Biochemist: What is the target, and where does the binder sit?

Structural biologist: It is a response regulator from Hyalangium, possibly just one domain of the protein. The site spans helices and adjoining loops, mixing hydrophobic side chains with glutamates. All structures and outcomes here are computed, so better and worse refer to predictions, never to measured binding.

Biochemist: The binder is a nanobody, numbered sequentially along its chain rather than by an antibody scheme.

Target: MSGMSRTVLILEDDADIRAALSALLDDAGMTVAAAAHGLAGLELLERIDTPCLIFLDWLMPVMSGREFLECLRASPRTCTVPVVVMTAGESEPPPGIAAFLRKPFGISQVHELLARYCDRGHGESPWTDA

Starting nanobody: QVQLQESGGGLVQPGGSLRLSCAASGSVSFDYFAGWYRQVPGKERELVATISRSGSTNFADSARGRFTISRGNAKNTVYLQMNNLKPEDTAVYYCWSFSPGGGLRFTWGQGTQVTVSS

Modelled complex:
Amino acid sequence: MSGMSRTVLILEDDADIRAALSALLDDAGMTVAAAAHGLAGLELLERIDTPCLIFLDWLMPVMSGREFLECLRASPRTCTVPVVVMTAGESEPPPGIAAFLRKPFGISQVHELLARYCDRGHGESPWTDA
Amino acid sequence: QVQLQESGGGLVQPGGSLRLSCAASGSVSFDYFAGWYRQVPGKERELVATISRSGSTNFADSARGRFTISRGNAKNTVYLQMNNLKPEDTAVYYCWSFSPGGGLRFTWGQGTQVTVSS
């Protein structure tokens, strides 16, 4: 029973960035769910455990990052899930997010966010020997 | 139990038009996101059109410029106006509704067949 959620959701329309971030998160021991746009992300959220962290591309087709974030905040299940907004553009950070990452961003930034929001420290589970 | 029901499908010649309607019942509404998927048997479904809470619309490249999507004033109906139809538009069309309240919930319609044949 370590960690309440080890799932990270990635919404990123660039297939190469999506694959690279997925691999990084998988190597860090996370369960990764990934989608190319916001609507597909909402479909995944219906089927997965509530994520400990969401990486959200701000500009996406079909459903923008802003529209997706609004949906998350309107639902009690997801309104408090930490969101990292990723952008290549000049957008100002929206309110109520965990972090705002300009592309390209480094591996250490991702690891710091995982430690802060997805820490499955052994102290969280009464059944672990840590 | 049926909560979304499509109507307006049928057989049409290339270049023709159809208007699909989707009626919501019970606790289902089109307040947030709504839209249409289509599916040809044996292929992955394709997102055709979406309409956001604010009324912003988005379309698949294959539909852009030919299709429009709208909601009725009471937000219990969504429409897909399809113009200049092509054989490639032949599919079963499904409406859907998404609501974040109470949990993240998708509701799907029953489907209506659109056939465009020369």
């Amino acid at each position: 029973m370590s960690g309440m959620s080890r799932t990270v959701l990635i919404l990123e329309d660039d297939a190469d960035i999506r694959a690279a971030l997925s691999a990084l998160l998988d190597d860090a021991g996370m369960t990764v769910a990934a989608a190319a746009h916001g609507l597909a992300g909402l479909e995944l959220l219906e089927r997965i455990d509530t994520p400990c962290l969401i990486f959200l591309d701000w500009l996406m087709p079909v459903m923008s990052g802003r529209e997706f974030l609004e949906c998350l905040r309107a639902s009690p299940r997801t309104c408090t899930v930490p969101v990292v907004v990723m952008t290549a553009g000049e957008s100002e950070p929206p309110p109520g997010i965990a972090a705002f990452l300009r592309k390209p961003f480094g591996i250490s930034q991702v690891h710091e966010l995982l430690a802060r929001y997805c820490d499955r420290g052994h102290g969280e589970s009464p059944w672990t020997d840590a | 139990q049926v909560q979304l029901q499509e109507s307006g499908g049928g057989l049409v010649q290339p270049g023709g038009s159809l208007r699909l309607s989707c009626a919501a019942s019970g606790s289902v509404s089109f307040d947030y996101f709504a839209g249409w998927y289509r599916q040809v048997p044996g292929k992955e479904r394709e997102l055709v059109a979406t309409i956001s809470r604010s009324g912003s619309t988005n379309f698949a490249d294959s539909a852009r410029g030919r299709f429009t999507i709208s909601r009725g004033n009471a937000k219990n109906t969504v429409y897909l106006q399809m113009n200049n139809l092509k054989p490639e538009d032949t599919a079963v069309y499904y409406c859907w509704s998404f609501s974040p309240g109470g949990g993240l919930r998708f509701t799907w319609g029953q489907g209506t067949q659109v056939t465009v044949s020369s």

Each mutant is compared with the parent sequence, the best design so far. What do R53K and N58Y in CDR2 do?

Structural biologist: R53 has no stable contact, while N58 rests against target V62 and hydrogen-bonds to its backbone. Predicted affinity is higher, making this mutant the parent sequence. K53 still finds no partner, and Y58 keeps the V62 contact without the hydrogen bond. An aromatic ring may suit that valine, though the two mutations cannot be separated.

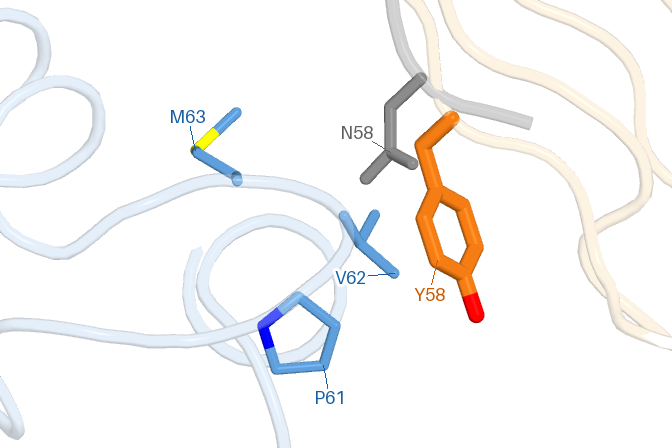
N58Y beside target P61, V62 and M63, with the old side chain gray, the new one orange and target residues blue. Only one of the repeated predictions is pictured each time, with dashes for its possible hydrogen bonds; the text follows the consensus of the predictions, so the two can differ.

Biochemist: What about G101Y with R105S in CDR3?

Structural biologist: G101 only grazes target A74, and R105 grazes target E46. The pair raises predicted affinity, and both are kept. Y101 and S105 touch the same partners just as lightly, so the contacts do not explain the gain.

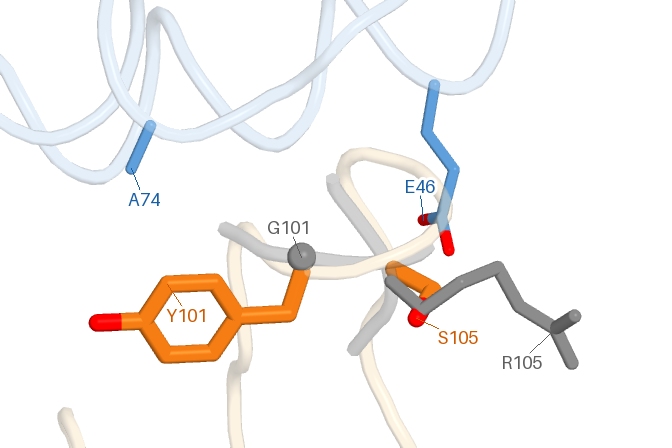
G101Y and R105S with target E46 and A74.

Biochemist: And S52G in CDR2, with G102E and L104V in CDR3?

Structural biologist: S52 brushes target E67, G102 has no lasting contact, and L104 lies against target L45, S75 and T78. Predicted affinity is lower, so the parent sequence stands. G52 and E102 have no steady partners, V104 meets L42 and L45, and binder S56 gains a hydrogen bond to E67. The shorter valine may cover its patch less well, but any of the three could be responsible.

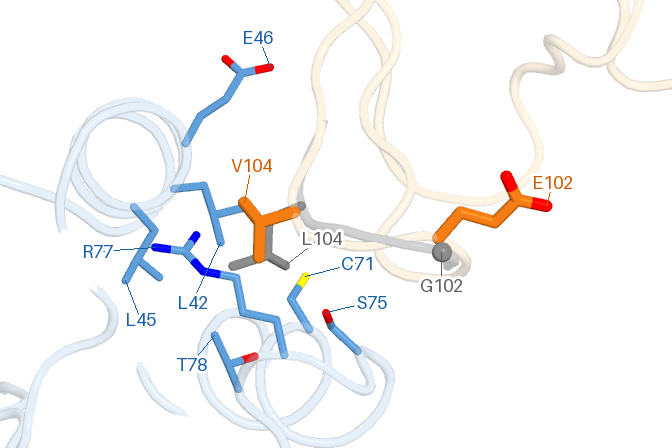
L104V and G102E, with target residues including L42, L45, S75 and T78.

Biochemist: How does W96L fare alone?

Structural biologist: W96, at the base of CDR3, leans on target L39. Leucine gives lower predicted affinity and is dropped. The mutant cannot be placed reliably on the target, so its contacts are unknown. Perhaps, among these neighbors, leucine leaves space that the large ring fills.

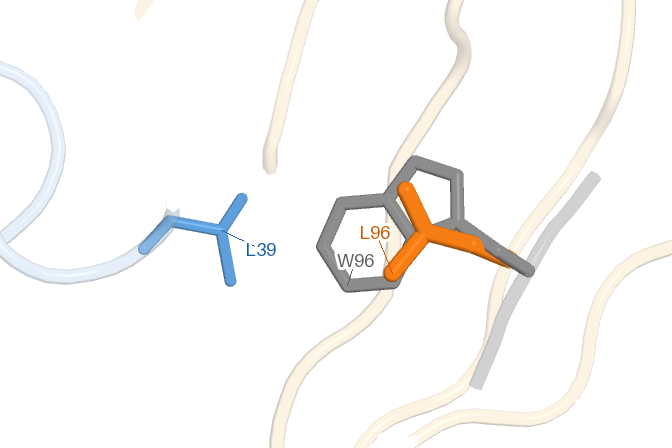
W96L next to target L39.

Biochemist: What happens with Y58K and Y101R?

Structural biologist: Y58 covers target V62, and Y101 lightly touches target A74. Predicted affinity is far lower, with no trustworthy binding geometry, and both tyrosines stay. Charged side chains may be poor partners for these nonpolar residues, though the cost cannot be assigned to either mutation.

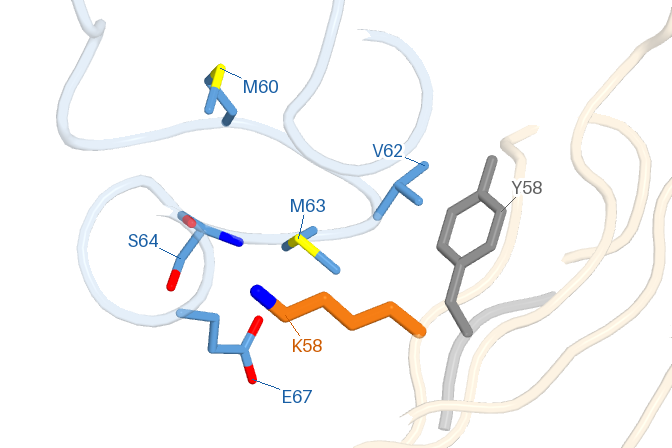
Y58K near target V62, M63 and E67.

Biochemist: And L104I by itself?

Structural biologist: L104 still contacts target L45, S75 and T78. With isoleucine, predicted affinity is higher, and the mutation joins the parent sequence. I104 keeps L45 and S75 and trades T78 for L42. The size is unchanged, so the different branching probably fits the two target leucines better.

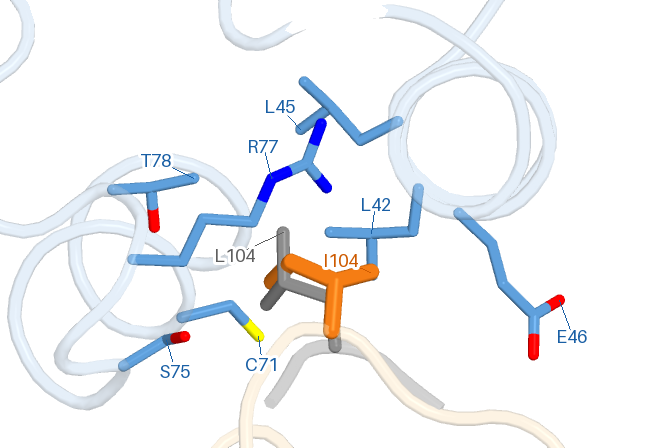
L104I among target residues including L42, L45, S75 and T78.

Biochemist: What does F33L do in CDR1?

Structural biologist: The F33 ring sits against target M63, E67 and C71. Predicted affinity rises, and leucine is carried forward. L33 makes only light contact with L39, L42 and M63, so more contact is not the explanation. A smaller side chain might let the surrounding residues settle more comfortably.

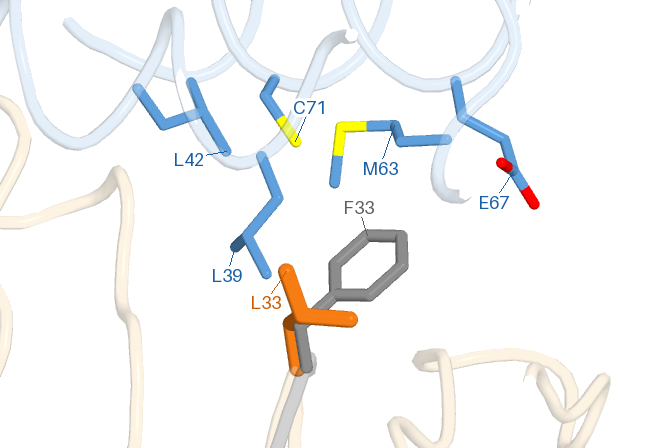
F33L with target L39, L42, M63, E67 and C71.

Biochemist: How about W96D with G103F, both in CDR3?

Structural biologist: W96 contacts target L39, while G103 skims target S75 and R77. This mutant has much lower predicted affinity and an uncertain placement, so it is discarded. Aspartate would bring a charge against a leucine, and phenylalanine could crowd the loop or deny it a shape that glycine allows. Either could account for the loss.

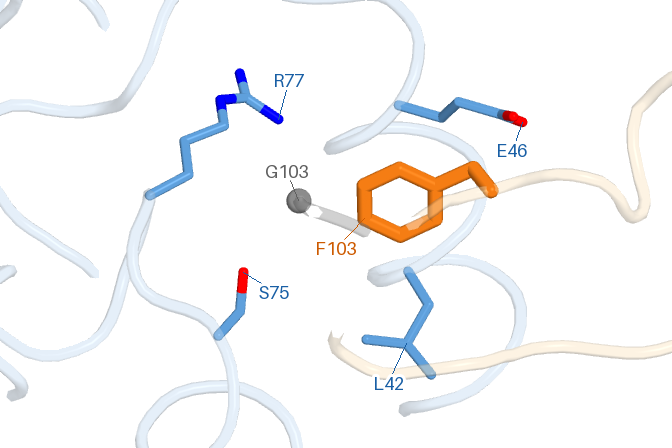
G103F laid onto the parent's pose, near target L42, E46, S75 and R77.

Biochemist: And P100E with I104T in the same loop?

Structural biologist: P100 nestles against target A74 and S75, with a backbone hydrogen bond to S75. I104 now touches target L42, L45, E46 and S75. Predicted affinity falls a long way, and neither is kept. No dependable complex emerges. Plausibly, losing proline loosens the loop, while threonine offers the leucines less hydrophobic surface.

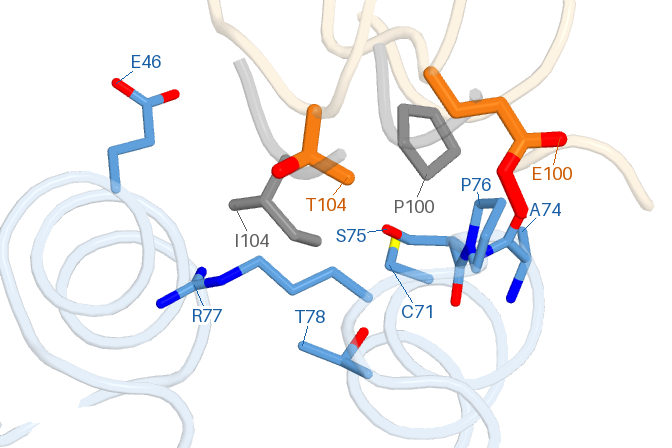
I104T and P100E, with target residues including E46, A74 and S75.

Biochemist: What about F106G alone?

Structural biologist: F106, in CDR3, spans target L39, L42, E43 and E46, and its backbone hydrogen-bonds to E46. Predicted affinity is far lower, the binding mode is unresolved, and phenylalanine stays. This single mutation shows that the position matters, most likely because the ring covers a stretch of helix that glycine leaves bare.

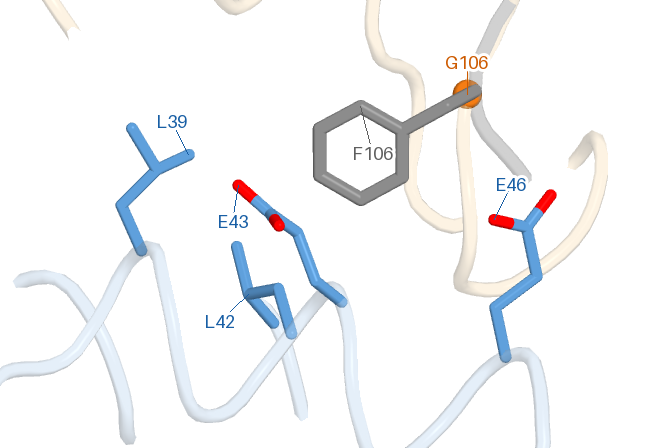
F106G laid onto the parent's pose, with target L39, L42, E43 and E46.

Biochemist: And S105L together with F106Y?

Structural biologist: S105 only brushes target E46, while F106 makes the helix contacts just described. The result is much lower predicted affinity with no reliable placement, leaving the parent sequence unchanged. Tyrosine keeps the ring, but its hydroxyl may not fit a snug, nonpolar spot. The leucine could also be responsible.

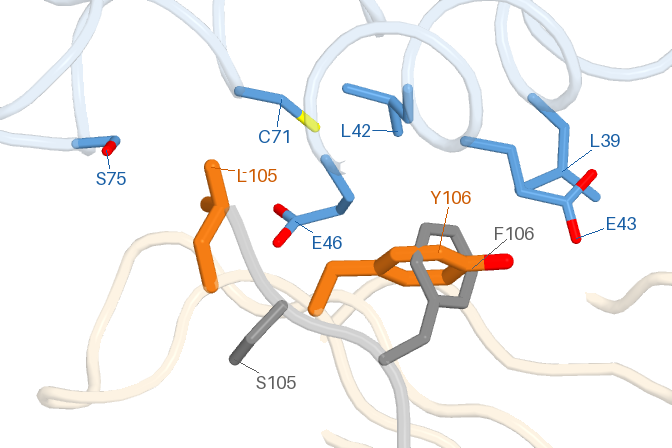
F106Y and S105L, with target residues including L39, L42, E43 and E46.

Biochemist: What comes of T50L in CDR2, with F98L and P100Q in CDR3?

Structural biologist: T50 grazes target L39, F98 presses on target L42 and C71, and P100 meets target A74 and S75. Predicted affinity drops steeply, and all three are set aside. The geometry is too uncertain to read contacts from. Proline loss recurs as a suspect, but the other mutations cloud that inference.

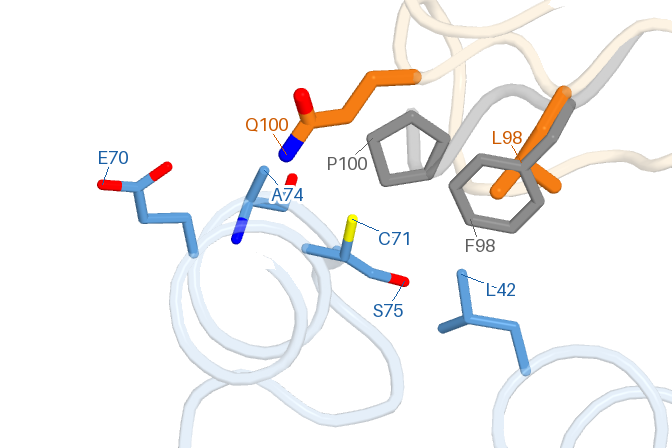
P100Q and F98L laid onto the parent's pose, with target residues including L42, C71, A74 and S75.

Biochemist: How do S29T in CDR1 and S54D in CDR2 fare?

Structural biologist: Neither serine makes a steady contact with the target. Predicted affinity is higher, and both mutations enter the parent sequence. T29 and D54 have no stable partners either, so the contacts offer no explanation.

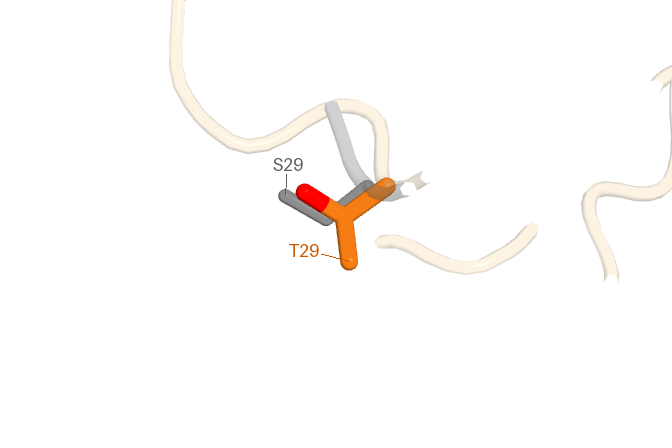
S29T, with no target residue close enough to be drawn.

Biochemist: What about Y32G in CDR1 with P100G?

Structural biologist: Y32 now lies against target C71, and P100 retains its contacts with target A74 and S75. The mutant is far lower in predicted affinity, lacks a credible pose and is not kept. Two glycines remove contact surface and add flexibility, which could unsettle both loops, although neither mutation is isolated.

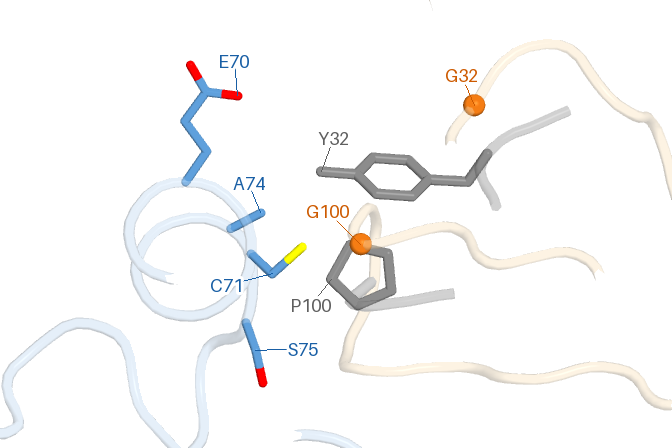
P100G and Y32G near target E70, C71, A74 and S75.

Biochemist: And T50K with W96M and F98M?

Structural biologist: T50 just reaches target L39, W96 rests on that leucine, and F98 contacts target L42 and C71. Together the mutations give higher predicted affinity and form the new parent sequence. K50 makes a salt bridge with target E67, hydrogen-bonds to the V62 backbone and lies along M63. M96 only skims L39, and M98 keeps L42. Lysine suits this mixed surface, with its nonpolar stem and charged tip, and may offset the lost rings, but it cannot take sole credit. Tryptophan is evidently replaceable in this combination, despite the W96L result.

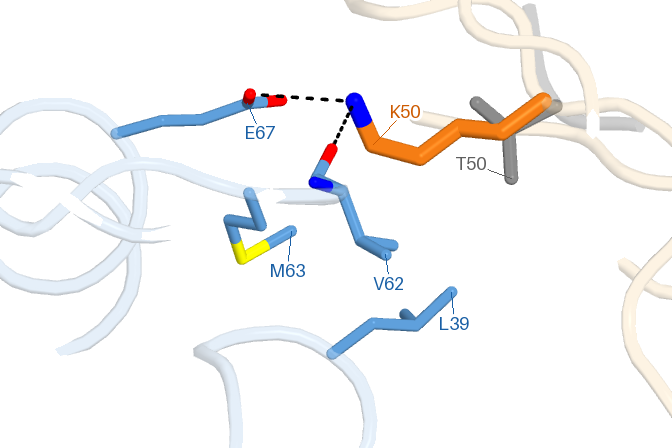
T50K with target L39, V62, M63 and E67.

Biochemist: What do L33M and F106P do?

Structural biologist: L33 now sits against target L39, and F106 still covers target L39, L42, E43 and E46. Predicted affinity is much lower, with no convincing complex, so the parent sequence holds. Proline lacks both the aromatic ring and the backbone NH that can donate a hydrogen bond to E46. That fits the F106G result, though methionine may contribute.

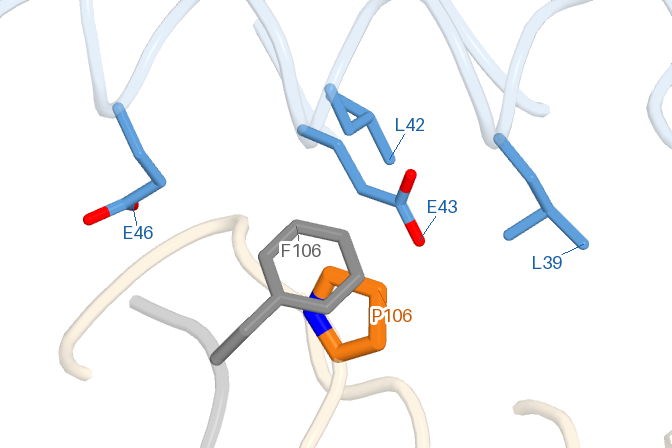
F106P beside target L39, L42, E43 and E46.

Biochemist: Which design is best overall?

Structural biologist: The mutant that introduces T50K, W96M and F98M, which also inherits S29T, F33L, R53K, S54D, N58Y, G101Y, L104I and R105S. Its predicted affinity is far higher than the starting nanobody's, and its interface is modelled with confidence.

Final nanobody: QVQLQESGGGLVQPGGSLRLSCAASGSVTFDYLAGWYRQVPGKERELVAKISKDGSTYFADSARGRFTISRGNAKNTVYLQMNNLKPEDTAVYYCMSMSPYGGISFTWGQGTQVTVSS

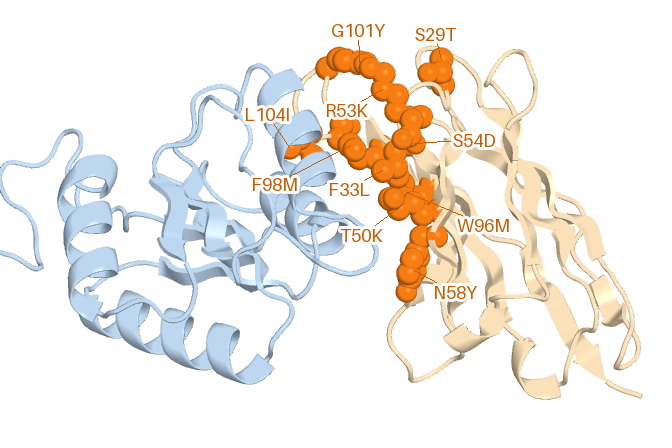
The final complex, with the target pale blue, the binder pale orange and side chains that differ from the start as orange spheres.

Biochemist: So what does this target want from a binder?

Structural biologist: The predictions favor hydrophobic cover for target L39, L42 and L45. The clearest support is for phenylalanine at binder position 106, isoleucine at 104 and leucine over phenylalanine at 33, with L47 and M98 adding contact. Binder P100, Y101 and Y32 cover the region around target C71, A74 and S75, and Y58 covers target V62.

Polar partners complete the modelled interface. Binder K50 and S52 engage target E67, framework Y37 hydrogen-bonds to E43, and the CDR3 backbone bonds to E46 and S75.

The predictions argue against stripping the ring from binder position 106 or putting leucine alone at 96. Less firmly, because the mutations come in groups, they disfavor replacing P100, tyrosine or proline at 106, valine or threonine at 104, and charges facing nonpolar residues at 58, 96 or 101.